Antibody Fv design against a ParE-like toxin

This site asks a binder to satisfy charged and nonpolar groups side by side. Its strands present phenylalanine, leucine and valine alongside glutamate and arginine, while the nearby helices and loops add further charges, which are costly to bury without a partner. The target is a bacterial ParE-like toxin domain-containing protein from a type II toxin-antitoxin system. All structures and effects on binding described here are computed, not measured.

Target sequence: MRMFEIRSAKAVRKDLKKLSPEVLKNIKTVHFRNIRENPFQPDELGYAFKGMRSCHFSHKGTSYRIIYEIFEKDELIVIVMIGHREGFYEKLKRRLI

Starting Fv: VH: EVQLQESGPSLVKPSQTLSLTCSVTGDYIRGLVDNWIRKFPGNKLEYMGYINYYGISFYNPSLKSRISITRDTSKNQYYLQLNSVTTEDTATYYCARRPRSGYIQYWGQGTTLTVSS VL: DVLMTQTPLSLPVSLGDQASISCRSSQSLVNPNGNNYLEWYLQKPGQSPKLLIYKASNRASGVPDRFSGSGSGTDFTLKISRVEAEDLGVYYCFQSKVGPMTFGAGTKLELK

Co-folded model of the target and the binder:
């Protein structure tokens, strides 16, 4: 079975530095794999973020989001943003400018 | 509606670097993948490479040591740089765009570059 | 690289003729989903290339139904049922399955 390659947008490096080692490990071993295996499973986001999808998860009571976009023809998934749920979509909007 | 226009020099000397700009008017470019394609004398087409909105690129291996594709999303532009050109790089250069799940649907009008002393 | 072989390289026609262009690839262009990653483009004189056919057999928007694509795997055909003057130019097949993506050498459709 063919799986998409995952790459991260440059700004995601700062997102990763803000995460605890436990959360980072969980993202890389579980959530990136789940995204790669079923990238279209989550619904597309709303109009301002059309084309993007969100993976949601909780770790020790804290809610996190992973935003990604699929470049299907290129068999590529780009991670756009990772962070806590609070204020997340306001931060996403600013990052896209 | 998306419109594309190539710009840059029409004549470059061997060993120099070719630099071309693709300017895009109209819609935002986040959902499109930005390509460079060239046509040699004799009508042969070559796919050179792409860059997406997030700056992730792919280059034809035959050009990989010489090619760079970059973009500036705030200016609606993307760029081709080809180093160490020879007369074999004489061609018409096209910028072209496709949706991330689709096929090349938007082409610039092309710009002819001659590499000559 | 996937080699794309087009035949013929030159196709002289009279208006109203049926035309047929062959494209063969050195590797299969079908993926596990059954889709063929084969496209046809037309470059008319003085114009940029334009998409005609995608996924081997699907006409792009605005393409007249006299154009049809067929084939699967490694052997593909573009047919024009009644050639019109606006159809003259160079036809390219293009594979988009395996990087680097590659074009055929082109077939020039021209009047006798």
């Amino acid at each position: 079975m063919r799986m998409f390659e995952i790459r991260s947008a440059k700004a995601v490096r700062k997102d990763l530095k803000k995460l605890s080692p436990e959360v980072l490990k969980n993202i890389k071993t579980v959530h990136f794999r789940n995204i790669r295996e079923n990238p279209f499973q989550p619904d597309e986001l709303g109009y301002a973020f059309k084309g993007m999808r969100s993976c949601h998860f909780s770790h020790k009571g804290t809610s996190y989001r992973i935003i990604y976009e699929i470049f299907e023809k290129d068999e590529l998934i780009v991670i756009v943003m990772i962070g806590h749920r609070e204020g997340f979509y306001e931060k996403l909007k600013r990052r896209l400018i | 509606e998306v419109q594309l226009q190539e710009s840059g020099p029409s004549l470059v000397k061997p060993s120099q670097t070719l630099s071309l700009t693709c300017s895009v008017t109209g819609d935002y470019i986040r959902g499109l993948v930005d390509n460079w394609i060239r046509k040699f004398p004799g009508n042969k087409l070559e796919y050179m490479g792409y860059i997406n909105y997030y700056g992730i690129s792919f280059y034809n291996p035959s050009l990989k040591s010489r090619i760079s594709i970059t973009r500036d999303t705030s200016k609606n532009q993307y760029y081709l740089q080809l180093n160490s050109v020879t007369t074999e790089d004489t061609a018409t250069y096209y910028c072209a765009r496709r949706p991330r799940s689709g096929y090349i649907q938007y082409w610039g009008q092309g710009t002819t570059l001659t590499v000559s002393s | 690289d996937v080699l794309m072989t087009q035949t013929p390289l030159s196709l002289p026609v009279s208006l109203g003729d049926q035309a047929s262009i062959s494209c063969r690839s050195s590797q299969s262009l079908v993926n596990p989903n059954g889709n063929n990653y084969l496209e046809w483009y037309l470059q008319k004189p003085g114009q940029s290339p334009k998409l005609l056919i995608y996924k081997a057999s699907n006409r792009a928007s605005g393409v007249p139904d006299r154009f049809s694509g067929s084939g699967s795997g490694t052997d593909f055909t573009l047919k024009i049922s009644r050639v019109e003057a606006e159809d003259l130019g160079v036809y390219y097949c293009f594979q988009s399955k395996v990087g680097p993506m590659t074009f055929g050498a082109g077939t020039k459709l021209e009047l006798k």

Numbering is sequential along each chain and follows no antibody scheme. Each mutant is made from, and compared with, the template, meaning the best design so far.

Mutant 1. VH Ile56Phe/Ser101Gln changes a CDR-H2 isoleucine resting against target Arg7 and Val78, and a CDR-H3 serine grazing target Glu72 and Lys73. The pair is disfavored by the calculation. VH Phe56 keeps the same partners, and VH Gln101 only brushes target Ile70. The pose shifts: VH Tyr50 and Phe58 gain contacts, but VH Arg98 loses its salt bridge to target Asp74, and VH Tyr53 its hydrogen bond to the target Leu96 backbone. That exchange may be the cost, though neither mutation can be singled out.

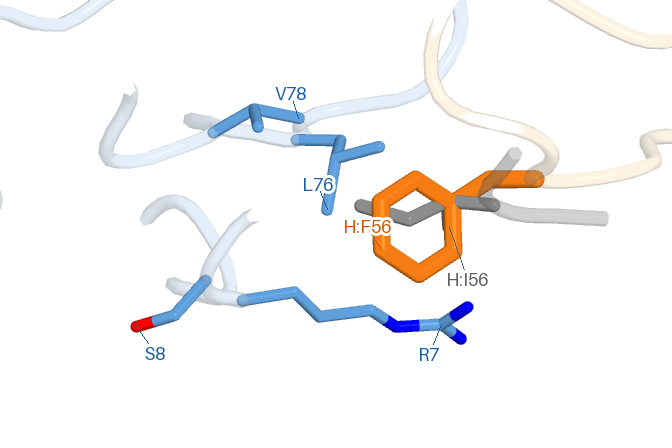
VH Ile56Phe with target Arg7, Ser8, Leu76 and Val78, showing the old side chain in gray, the new one in orange and the target residues in blue. Each close-up shows one of several predicted models, with close polar atoms joined by dashes; some don't hold up in repeat predictions, and the text doesn't count them.

Mutant 2. VH Ile56Phe, again beside target Arg7 and Val78, comes with VL Pro32Ser, at a CDR-L1 position with no lasting target contact. This is a poorer predicted binder. Neither position changes partners, but the Fv moves, and VH Arg98 gives up target Asp74 and sits near the like charge of target Lys73. Repulsion there plausibly contributes, whichever mutation causes the movement.

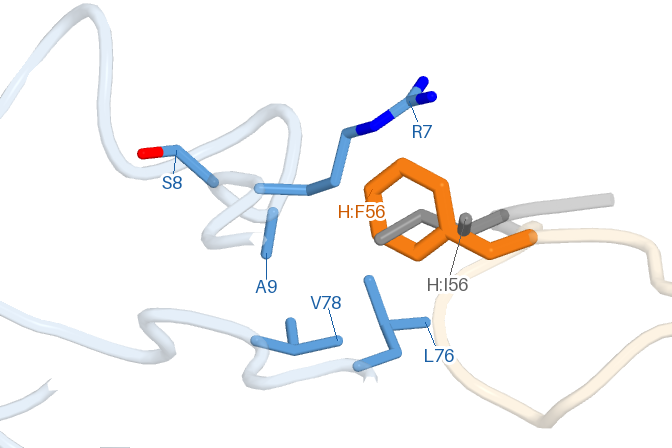
VH Ile56Phe with target Arg7, Ser8, Ala9, Leu76 and Val78.

Mutant 3. VH Tyr103Asp/VL Ser96Asp replaces two neighbors of target Lys73, a CDR-H3 ring lying against it and a CDR-L3 serine hydrogen-bonded to it. The mutant comes out behind in the prediction. Neither acid forms a salt bridge with the lysine: VH Asp103 has no steady partner, and VL Asp96 makes only marginal contact. Two working interactions appear to be lost without any charge pairing in return.

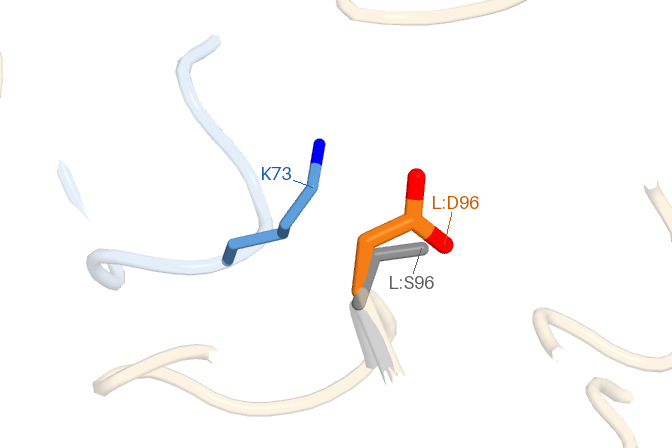
VL Ser96Asp with target Lys73, the old binder laid onto the new pose.

Mutant 4. VL Ser96Ala removes just the hydroxyl that bonds to target Lys73. The predicted loss is large. The alanine scarcely reaches the lysine, and VH Tyr103 also loses contact with it, suggesting that in this pose the hydrogen bond helps hold the lysine in place.

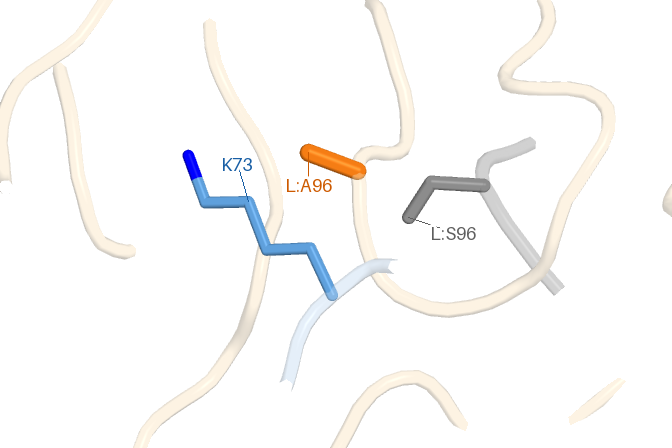
VL Ser96Ala with target Lys73.

Mutant 5. VH Gly31Leu/Ser101Gln enlarges two lightly engaged residues, a CDR-H1 glycine near target Glu69 and the serine near target Glu72 and Lys73. The calculation favors the pair, which becomes the template. In a shifted pose, VH Leu31 brushes target Ala48 and Leu96, and VH Gln101 hydrogen-bonds to the target Lys50 backbone. VH Arg30 gains a bond to the target Ile97 backbone, and VH Tyr50 one to target Asp74. These may outweigh losses that include the VH Arg98 salt bridge. The credit belongs to the combination, particularly as the glutamine also appears in mutant 1.

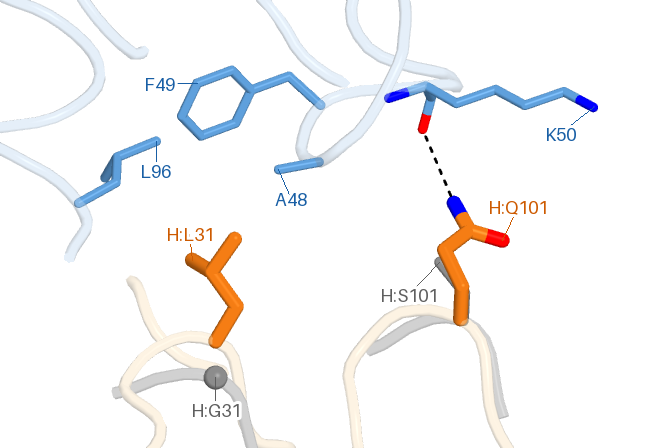
VH Gly31Leu/Ser101Gln with target Ala48, Phe49, Lys50 and Leu96, the old binder laid onto the new pose.

Mutant 6. VH Tyr54His alters a CDR-H2 residue that lies against target Ala9, Glu69, Phe71, Val78 and Val80 and hydrogen-bonds to the glutamate. It is predicted to bind worse. Histidine keeps the hydrogen bond and reaches target Leu96, but no longer fits closely against target Ala9 and Glu69. A smaller, more polar ring probably covers this mostly nonpolar patch less well.

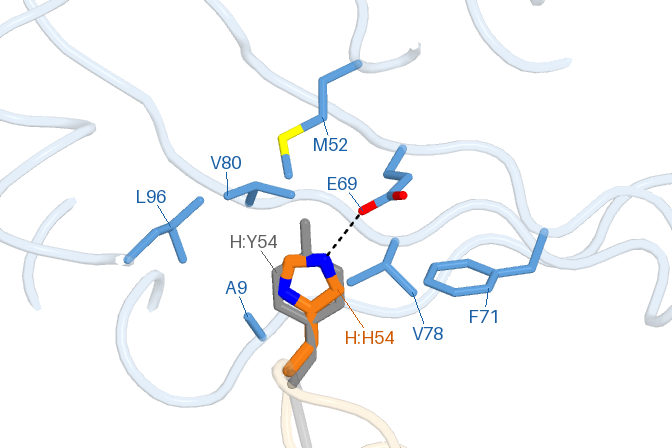
VH Tyr54His with target Ala9, Glu69, Phe71, Val78, Val80 and Leu96.

Mutant 7. VH Tyr54Asn puts a short amide in place of the same ring on the target's strands. This is a much poorer predicted binder. Asparagine only skims target Ala9, Phe71 and Val78, and the bond to target Glu69 is gone. It seems too short to supply either the coverage or the polar contact that histidine partly preserves.

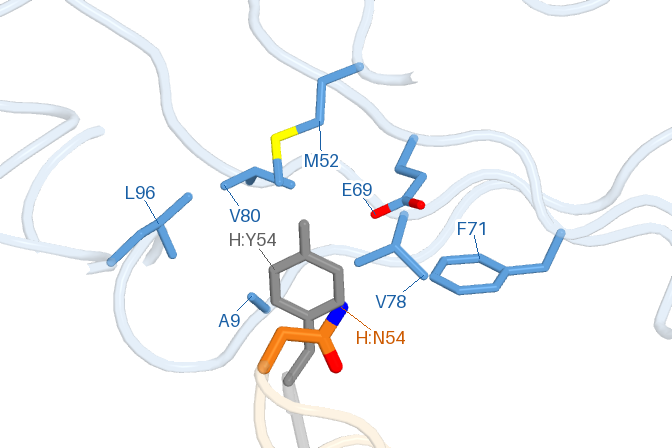
VH Tyr54Asn with target Ala9, Glu69, Phe71, Val78 and Val80.

Mutant 8. VH Tyr54Glu introduces an acid where the tyrosine meets target Glu69 and its nonpolar neighbors. The calculation strongly disfavors it. No reliable pose emerges, so new contacts cannot be assigned. Losing the ring and bringing two carboxylates together is a reasonable chemical guess at the cause.

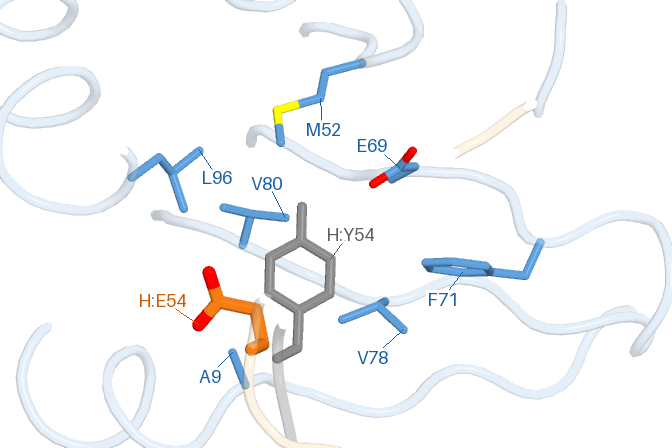
VH Tyr54Glu with target Ala9, Glu69, Phe71, Val78 and Val80.

Mutant 9. VH Asn52Val/Ile56Val changes a CDR-H2 asparagine at the edge of target Phe71 and shortens the isoleucine against target Arg7 and Val78. It comes out far behind in the prediction. VH Val52 settles onto target Phe71, but VH Val56 retains only target Val78. VH Tyr53 loses its close fit to target Glu69 and Phe71, as VH Tyr54 does to the glutamate. Disturbing these tyrosines may be the main cost, though the two mutations are not tested separately.

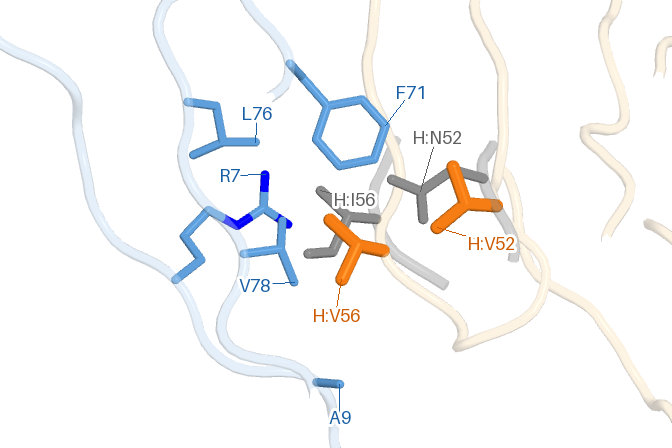
VH Asn52Val/Ile56Val with target Arg7, Ala9, Phe71, Leu76 and Val78.

Mutant 10. VH Phe58Tyr adds a hydroxyl to a CDR-H2 ring touching target Asp74 and Leu76. The result is a predicted loss. Tyrosine keeps only the aspartate contact, and VH Arg30 loses its bond to the target Ile97 backbone. The added polarity may suit the neighborhood of the leucine poorly.

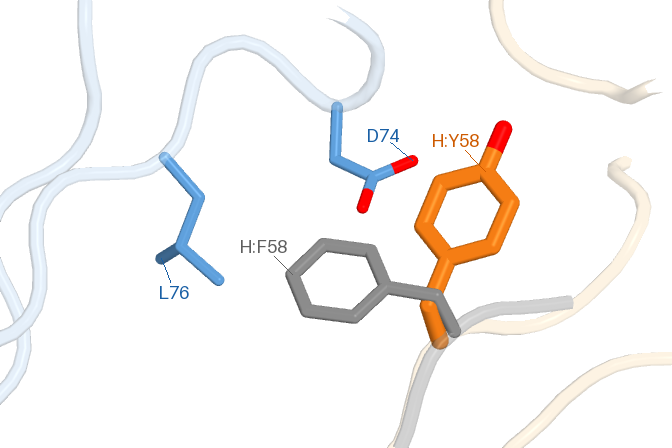
VH Phe58Tyr with target Asp74 and Leu76.

Mutant 11. VH Tyr53Gln replaces a CDR-H2 tyrosine that hydrogen-bonds to target Glu69 and leans on both it and target Phe71. The mutant is predicted to bind much worse. Glutamine preserves the hydrogen bond but not the packing, while VH Arg30 and Gln101 lose their bonds to the backbone of target Ile97 and Lys50. A hydrogen bond alone apparently cannot stand in for the ring.

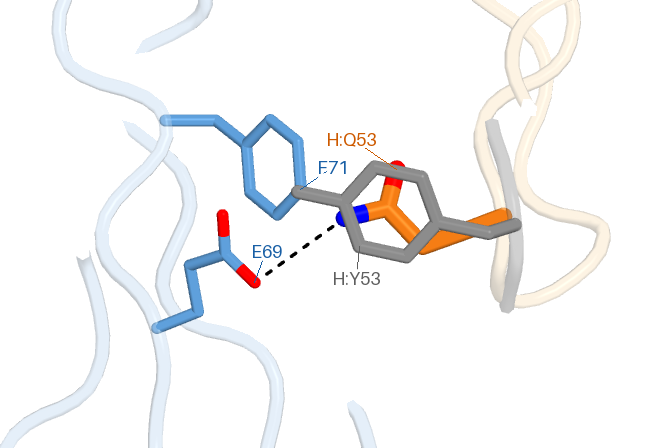
VH Tyr53Gln with target Glu69 and Phe71.

Mutant 12. VH Val33Ser changes a CDR-H1 residue that touches target Phe71 in the starting design but has no steady partner in the template. It comes out ahead in the prediction and is carried forward. The serine has no steady partner either, yet VH Arg100 now lies against target Phe49 and Glu69. The effect is presumably indirect, perhaps through a smaller, polar side chain letting CDR-H3 settle.

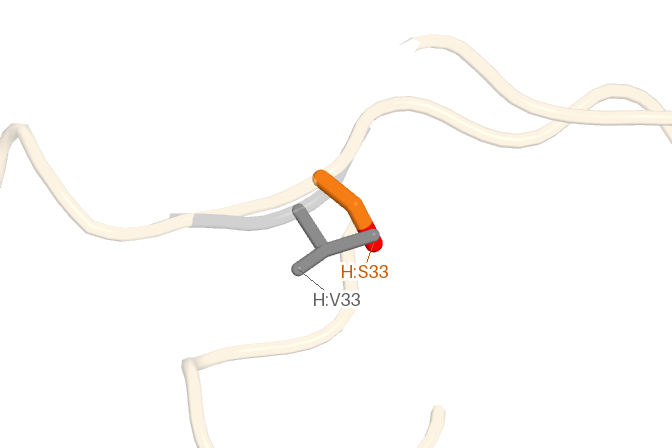
VH Val33Ser, with no target residue close enough to draw.

Mutant 13. VL Ser96Pro replaces the CDR-L3 serine, which in this template only grazes target Lys73. Predicted binding is about the same, and the template keeps serine. Proline makes the same glancing contact. The contrast with mutant 4 probably arises because the hydrogen bond is already absent, leaving little to lose.

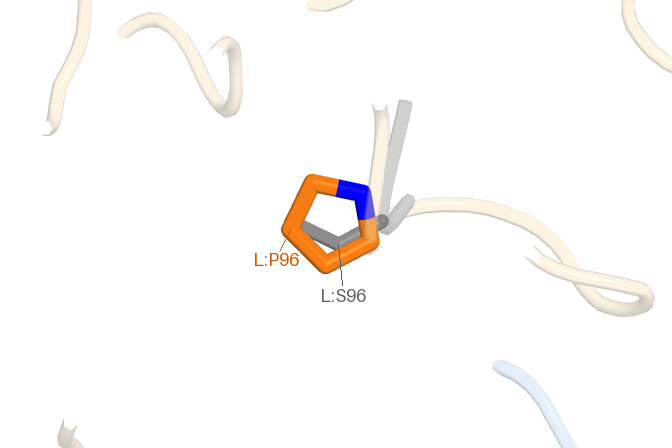
VL Ser96Pro, with no target residue close enough to draw.

Mutant 14. VH Arg100Asp reverses a CDR-H3 charge. The arginine forms a salt bridge with target Glu69, bonds to the target Lys50 backbone and lies along target Phe49 and Met52. A large predicted loss follows. Aspartate instead touches target Phe71 and pairs with target Lys73, close to the like charge of target Asp74. The new salt bridge seems a poor substitute for the arginine's reach and charge match.

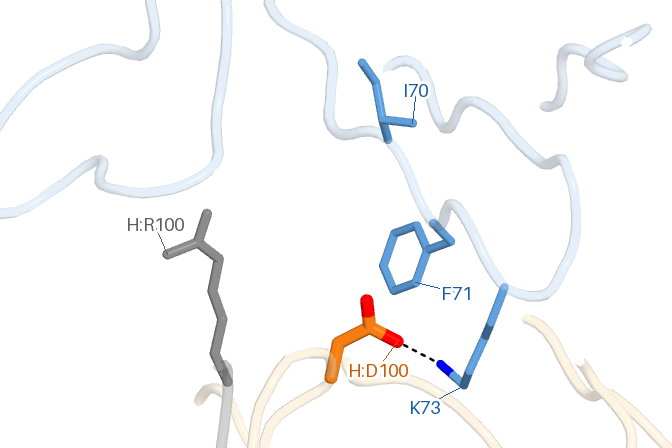
VH Arg100Asp with target Ile70, Phe71 and Lys73, the old binder laid onto the new pose.

Mutant 15. VH Tyr53Asn swaps the ring against target Glu69 and Phe71 for a short amide. It is strongly disfavored by the calculation. Asparagine makes no bond to the glutamate and hardly reaches the phenylalanine, while VH Arg100 loses target Phe49 and VH Gln101 its bond to target Lys50. Together with mutant 11, this suggests that the ring also steadies neighboring loops on the target.

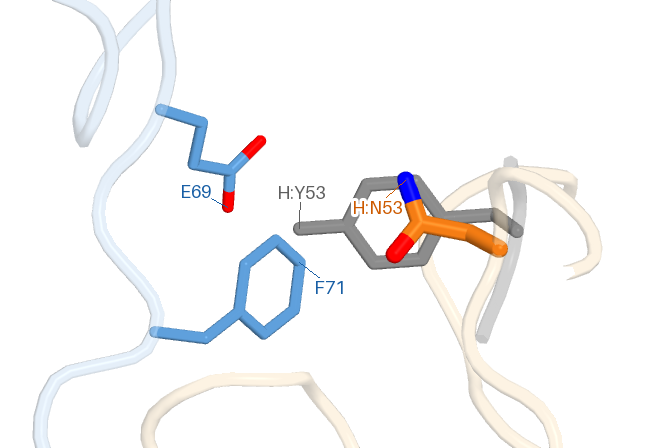
VH Tyr53Asn with target Glu69 and Phe71.

Mutant 16. VH Ile56Phe is made alone, where the isoleucine now contacts target Arg7, Leu76 and Val78. It is a better predicted binder and becomes the template. The partners are unchanged, so the contacts do not explain the gain, though a broader ring may cover them more fully. Mutants 1 and 2 may differ because of their accompanying mutations or their earlier template.

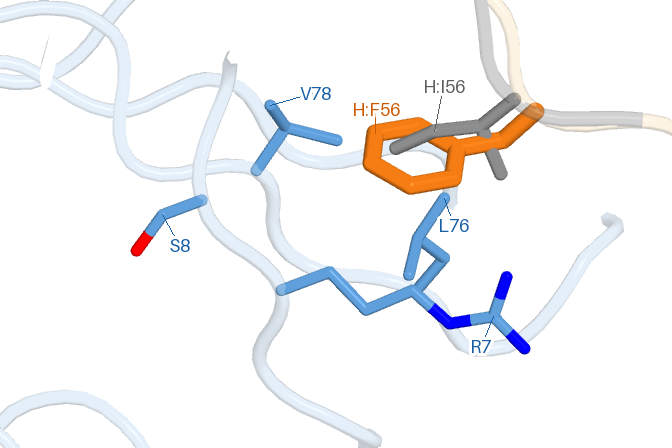
VH Ile56Phe with target Arg7, Ser8, Leu76 and Val78.

The best design overall is mutant 16, carrying VH Gly31Leu/Val33Ser/Ile56Phe/Ser101Gln with VL unchanged. It is predicted to bind far better than the start, and its interface is modelled with confidence.

Final Fv: VH: EVQLQESGPSLVKPSQTLSLTCSVTGDYIRLLSDNWIRKFPGNKLEYMGYINYYGFSFYNPSLKSRISITRDTSKNQYYLQLNSVTTEDTATYYCARRPRQGYIQYWGQGTTLTVSS VL: DVLMTQTPLSLPVSLGDQASISCRSSQSLVNPNGNNYLEWYLQKPGQSPKLLIYKASNRASGVPDRFSGSGSGTDFTLKISRVEAEDLGVYYCFQSKVGPMTFGAGTKLELK

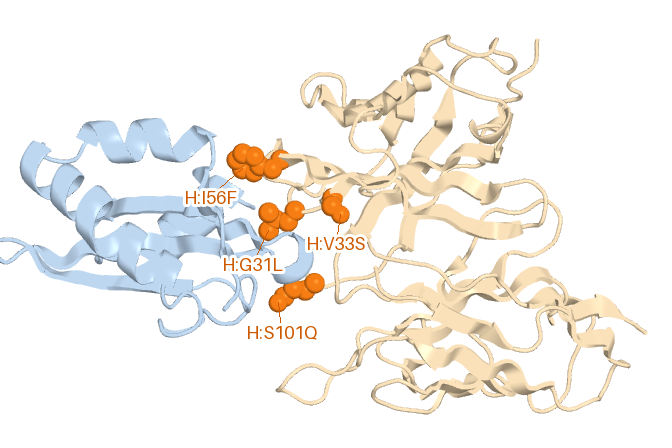
The whole final complex, with the target in pale blue, the binder in pale orange and the side chains that differ from the start as orange spheres.

The predictions favor an aromatic CDR-H2 spread over the target's strands. VH Tyr53 and Tyr54 each combine a ring against target Phe71 with a hydrogen bond to target Glu69. Phenylalanine is preferred at VH 56, over target Arg7, Leu76 and Val78, and at VH 58, beside target Asp74 and Leu76. In CDR-H3, the long, positive VH Arg100 pairs with target Glu69 and reaches the backbone of the nearby target loop. VH Leu31 and Gln101 are favored together, as is a small, polar serine at VH 33. VL contributes few contacts to the final pose, and its Ser96 appears to matter when it bonds to target Lys73.

The calculations argue against smaller polar replacements for VH Tyr53 or Tyr54, acids at VH 54 or 100, a hydroxyl on the VH 58 ring, valines together at VH 52 and 56, and paired aspartates at VH 103 and VL 96. They also suggest that a mutation disfavored in one combination is worth retesting alone once the pose has changed.